# Fitting a helical minibinder to PtsN

The binding site on PtsN, a PTS IIA-like nitrogen-regulatory protein from Spirochaetales, posed a problem of mixed chemistry. Leucines, isoleucines and a valine offered greasy surface to bury, but charged side chains and loop backbone lay among them. A binder had to cover the hydrocarbon without stranding polar groups that had been bonded to water.

Target sequence: MKKLYEYLDEKNMLFTDSSVKDDILETMVDVCFSAGKVKDLEEFKTAIFEREAIMSTGIGLGIAVPHAKIGCVEDFFITVAILGEEVDWGAIDDKPVSIVFLIGGPENQQTEYLGILSKIVLFTKSETRRKALSSATTPEEVIKIFRPLN

Starting binder, 63 residues: DEEIRQILRGARRLVEQDNRLAARTPRGKDIQRRMRAAIDADDVEKLKEAFKEMGEFAEELAQ

All structures and outcomes here were computed rather than measured, with each mutation's effect judged from how a predicted interface scored. Every mutant was made in the binder and compared with the baseline, the best design up to that point.

## The target's helical face and its edges

F51Y, in binder helix 4, increased predicted affinity and became the baseline. The phenylalanine had rested on the target's L117 and S118, and the tyrosine also reached L114. The ring's hydroxyl made no identified hydrogen bond, so slightly broader packing was a plausible explanation.

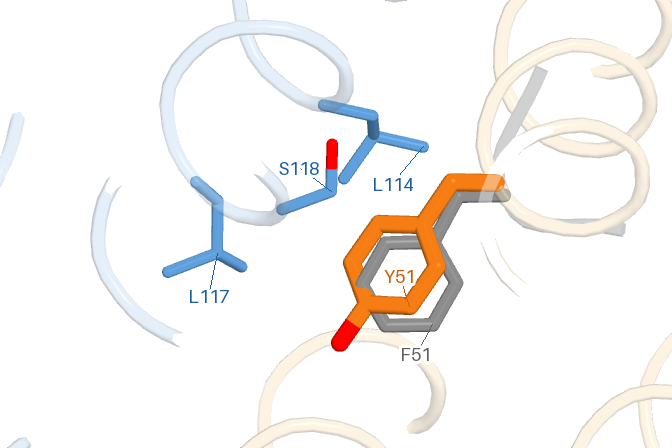
F51Y beside target L114, L117 and S118, with the old side chain gray, the new one orange and target residues blue, as in all close-ups. The close-ups each come from a single predicted structure, whose polar contacts are dashed; some don't hold up in repeat predictions, and the text doesn't count them.

With E56I, also in helix 4, predicted affinity decreased sharply. Both residues hydrogen-bonded to the target's T111 through their own backbone, so the contacts did not explain the loss. Glutamate may have mattered for the helix itself or its electrostatic surroundings.

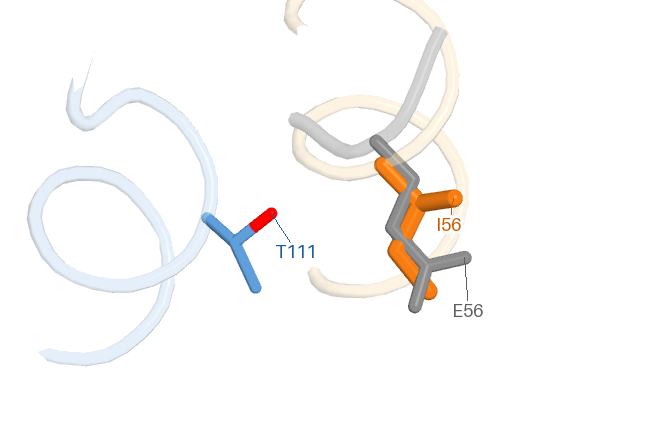
E56I near target T111.

N19Y, in the loop after helix 1, was superior by the score and was carried forward. Tyrosine preserved the asparagine's hydrogen bond to target Q110 and added packing against Y113 and L114. A ring with a polar tip probably suited this border between polar and greasy surface, enough to offset contacts lost by the binder's L14 and D18.

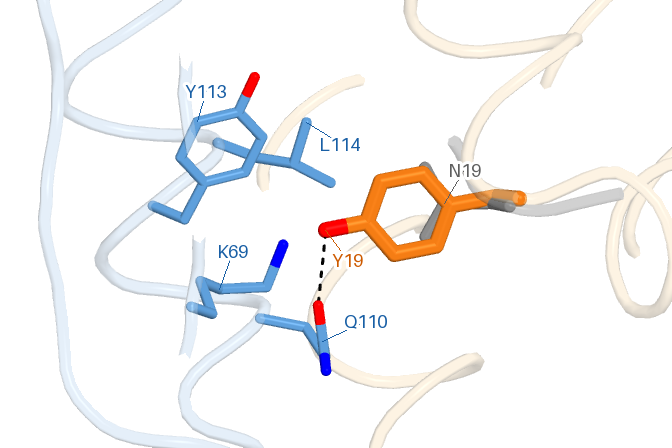
N19Y with target K69, Q110, Y113 and L114.

## Helix 1 and the target's loops

L14M left predicted affinity essentially unchanged, and leucine stayed. It had packed against the target's M55, T57, I59 and H67, and methionine extended this to V65 and L117. Either hydrophobic side chain appeared adequate, and touching more residues brought no evident benefit.

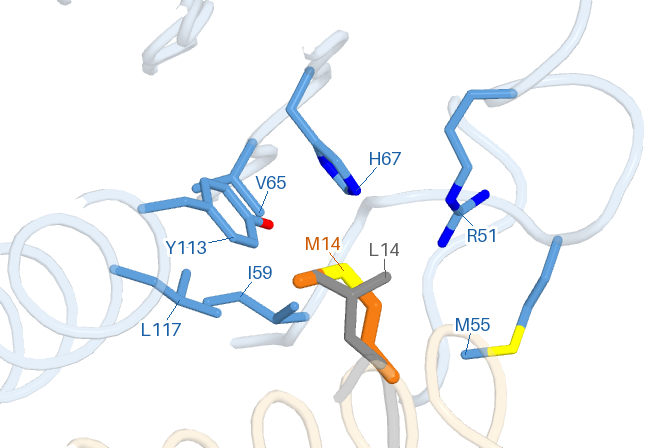
L14M among target M55, I59, V65, H67 and L117.

G10L was far inferior by the score. Glycine had only grazed the target's I59 and I92, and with leucine the complex could not be modelled reliably. The added bulk may have been hard to accommodate among the binder side chains then surrounding it.

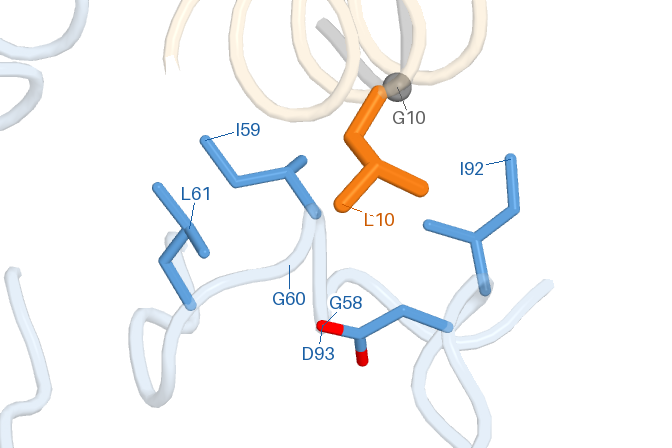
G10L, overlaid on the earlier design's pose, near target I59, L61, I92 and D93.

The combination of I7S, G10L, Y51F and A62E increased predicted affinity, and all four entered the baseline. Binder I7 had spread across target I59, G60, L61, I63 and K125. The smaller serine stayed against L61 and hydrogen-bonded to the backbone of I59, while the new L10 packed on target I59, I92 and D93. In helix 4, the restored F51 touched the same residues as tyrosine had, and E62 reached target N108 and hydrogen-bonded to Q110, where alanine had made no stable contact.

Positions 7 and 10 lay about a helical turn apart, so shrinking one may have made room for the other. That would explain why G10L fared so differently alone, although this mutant could not assign credit to any single mutation.

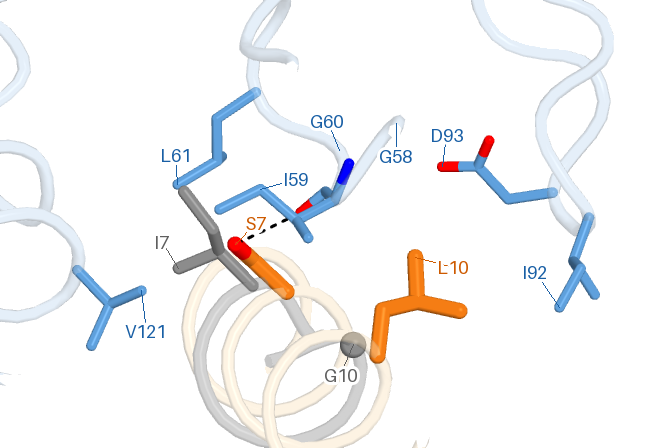
I7S and G10L with target I59, G60, L61, I92 and D93.

## The polar rim and the helix 1 contacts

E62R, near the binder's C-terminus, scored about level with the baseline and was not adopted. Arginine gave up the glutamate's hydrogen bond to target Q110 and merely brushed N108. Tolerance of a charge reversal suggested that this bond contributed little.

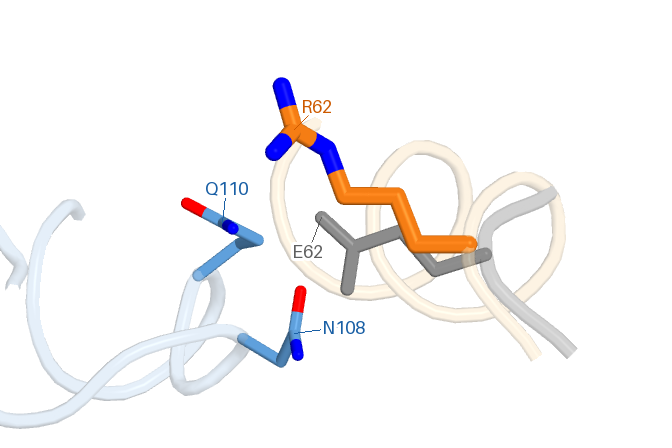
E62R near target N108 and Q110.

Predicted affinity decreased steeply when L10Y, R13Y, Y19L and M54Q were combined, and no dependable binding geometry emerged. In the baseline, binder L10 and R13 both touched target I92, binder M54 covered target L114, and binder Y19 hydrogen-bonded to target K69 as well as Q110. Crowding by two new rings, loss of the Y19 hydroxyl or a polar amide against L114 could each have contributed.

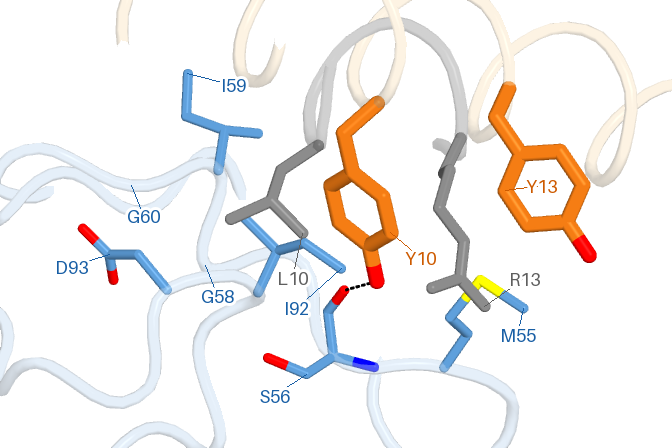
L10Y and R13Y near target M55, I59, I92 and D93.

A mutant carrying D18E, L47M, E56P and E62Q was also far inferior, with its placement left uncertain. Binder D18 had formed a salt bridge with target R51 and a hydrogen bond with H67, a geometry that a longer acid might not reproduce. Proline, lacking an amide hydrogen, could have disturbed helix 4 where it bonded to target T111. The other two mutations lay at the periphery, by target L122 and Q110.

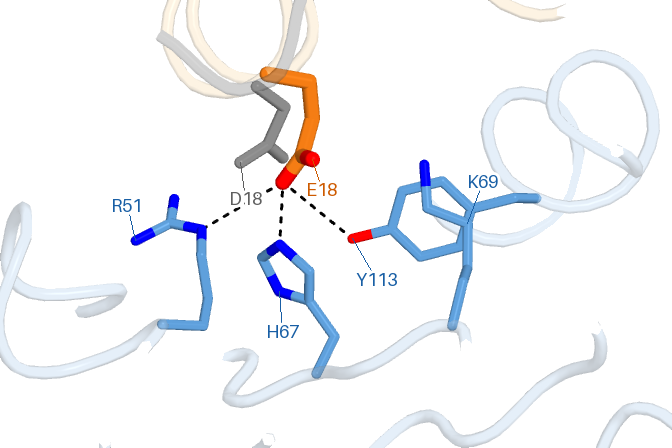
D18E with target R51, H67, K69 and Y113.

I4Y made no appreciable difference to predicted affinity, so isoleucine remained. It had touched only the target's K125, whereas tyrosine also reached L61 and V121 and hydrogen-bonded to the V121 backbone. This end of helix 1 had room for a ring, but the extra contacts did not explain the flat result.

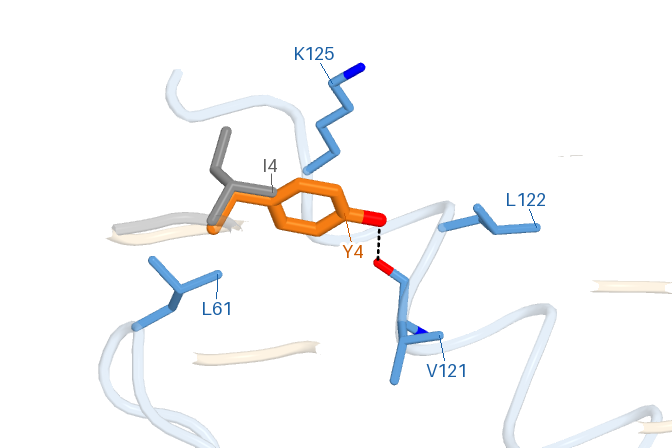
I4Y beside target L61, V121, L122 and K125.

Together, I4V, L10Y, L47E and E62A greatly decreased predicted affinity and gave no trustworthy model of the complex. Tyrosine may have been too large for leucine's place against target I59 and I92. The mutant also put a charge at binder position 47, which had skimmed the greasy target L122, and trimmed side chains facing target K125 and Q110, so the cause remained open.

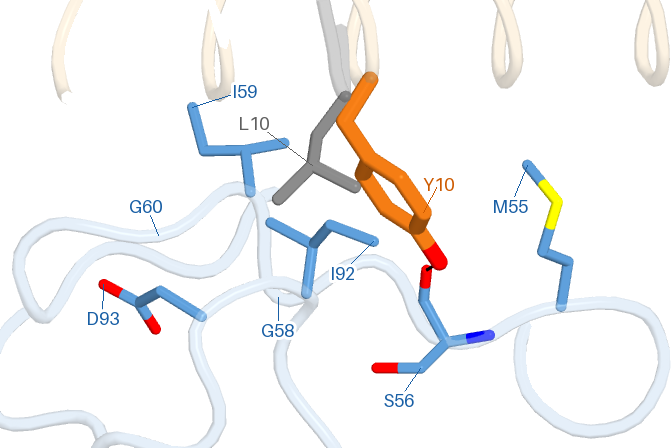
L10Y near target G58, I59, I92 and D93.

## The center of the interface

The score fell heavily for L10Y, L14T, D18Y and F51I in combination, and the binder's position could not be predicted with confidence. Besides enlarging position 10, this mutant removed the acid paired with target R51. It also shrank the side chains covering target M55 and I59 on one side and L114 and L117 on the other. Both charge pairing and hydrophobic packing were probably compromised.

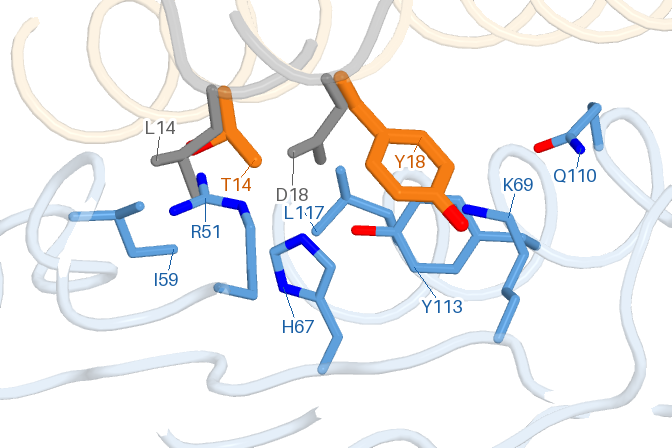
D18Y and L14T, overlaid on the earlier design's pose, with target R51, I59, H67 and Y113.

L14R alone produced a large decrease in predicted affinity. Leucine had nestled against the target's M55, T57 and I59, while the arginine mutant found no convincing fit. Since methionine had been tolerated, the likely problem was a bulky positive group in a mostly nonpolar spot, close to the target's own R51.

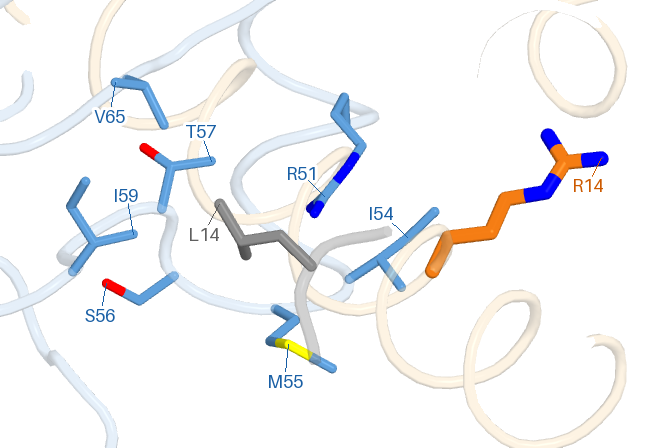
L14R, overlaid on the earlier design's pose, among target R51, M55, T57, I59 and V65.

E3D, D18N, Y19N and E59Y made a far inferior mutant, again without a reliable arrangement of the two proteins. It shortened the side chain lying on target L61, neutralized the partner of target R51 and removed the ring from target Y113 and L114. It also replaced binder E59, which had hydrogen-bonded to target T111 and to the backbone of Q110 and T111. A carboxylate suits backbone amides at the start of a helix, and tyrosine would probably be a poor substitute.

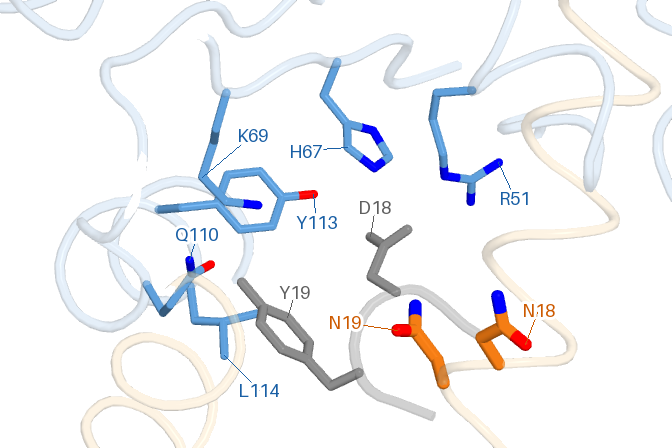
Y19N and D18N, overlaid on the earlier design's pose, with target R51, H67, K69, Q110 and Y113.

## The flanks and the contact with target T111

Predicted affinity held roughly steady with E62N, which was not retained. Like arginine, asparagine lost the bond to target Q110 and only skirted N108, reinforcing the inference that this position was permissive.

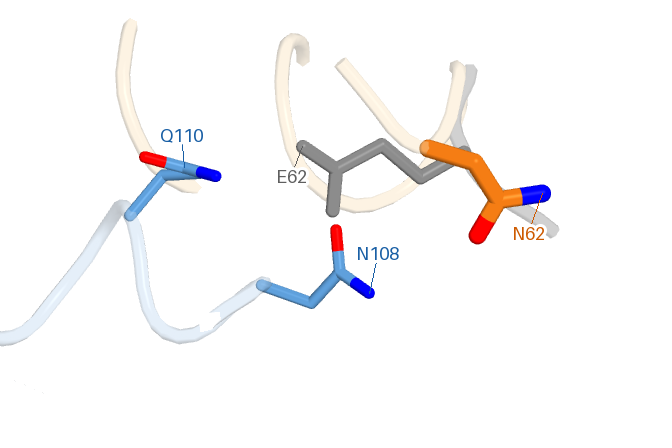
E62N near target N108 and Q110.

Combining E3Q, I4Q, S7A and E56G decreased predicted affinity greatly. Binder Q3 loosened its contact with target L61, and A7 could not make serine's hydrogen bond to the target's I59 backbone, although Q4 gained one to the backbone of K125. Binder G56 still bonded to target T111, but its neighbor G55 no longer did. Consecutive glycines may have loosened helix 4.

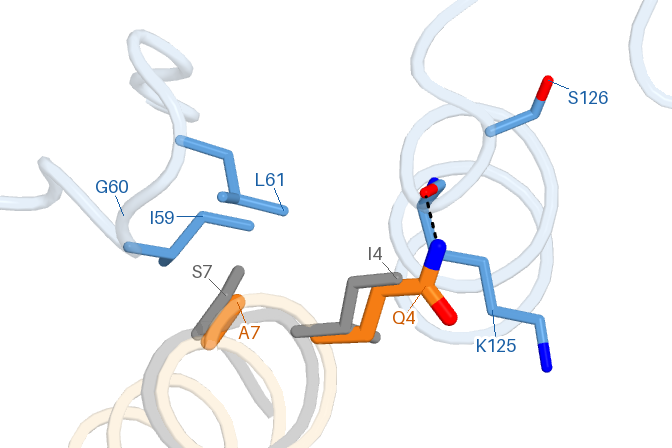
S7A and I4Q with target I59, G60, L61, K125 and S126.

The set S7T, A11S, K48R and E56G was plainly inferior by the score. Binder T7 kept the bond to the target's I59 backbone, S11 stayed as marginal as alanine beside target I59 and V121, and R48 lay on target L122 as lysine had. The bond from binder G55 to target T111 disappeared again, casting suspicion on E56G. The milder decrease was consistent with a useful hydroxyl at position 7, without proving it.

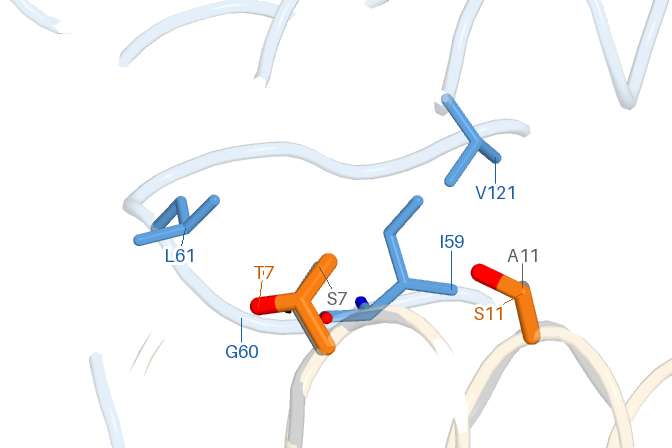
S7T and A11S near target I59, G60, L61 and V121.

With D18W, L47I, K52N and E56A, predicted affinity dropped a long way and the model settled on no credible complex. Tryptophan could not replace the aspartate's salt bridge to target R51 and may have crowded H67. Binder L47 and K52 had been only marginal contacts for target L122 and T111, but the loss of E56 offered a second suspect.

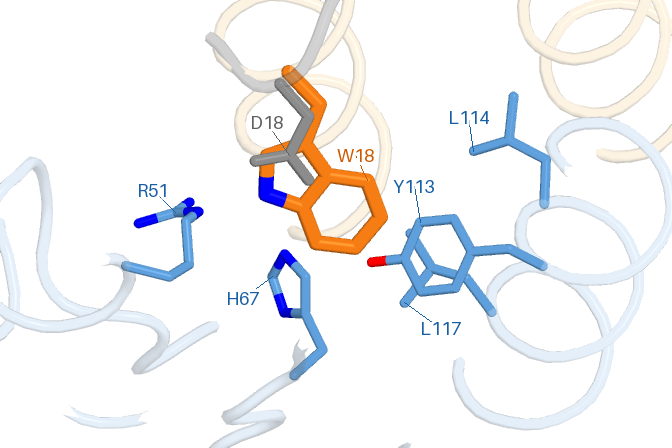
D18W, overlaid on the earlier design's pose, with target R51, H67, Y113, L114 and L117.

## The whole interface

The best design carried I7S, G10L, N19Y and A62E, with position 51 back at phenylalanine. It was far superior to the start by the score, and its interface was predicted with confidence.

Final binder: DEEIRQSLRLARRLVEQDYRLAARTPRGKDIQRRMRAAIDADDVEKLKEAFKEMGEFAEELEQ

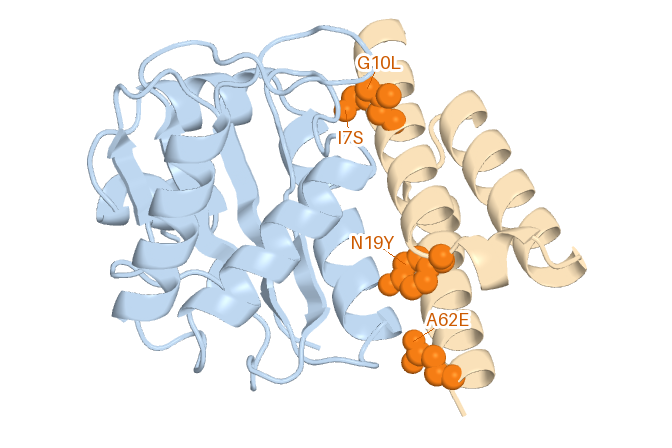
The final complex, with the target pale blue, the binder pale orange and the side chains that differ from the start shown as orange spheres.

The predictions favored a hydrophobic center: leucine or methionine at binder position 14 against target M55 and I59, and an aromatic ring at 51 over target L114 and L117, with binder V15 and M54 also covering L114. Leucine at 10 suited target I59 and I92 in a background that included the small, hydrogen-bonding S7.

Around that center, they favored tyrosine at binder position 19, which combined packing with hydrogen bonds. Binder D18, facing target R51 and H67, and E59, facing target Q110 and T111, looked worth preserving, though neither was mutated alone. Every mutant that replaced binder E56 was inferior, while positions 4 and 62 allowed some variety.

The predictions argued against arginine at 14, against leucine at 10 without accompanying changes and, less directly, against tyrosine at 10 or glycine at 56. They favored side chains whose size and polarity matched their patch of PtsN, and extra contacts alone were no guarantee of higher predicted affinity.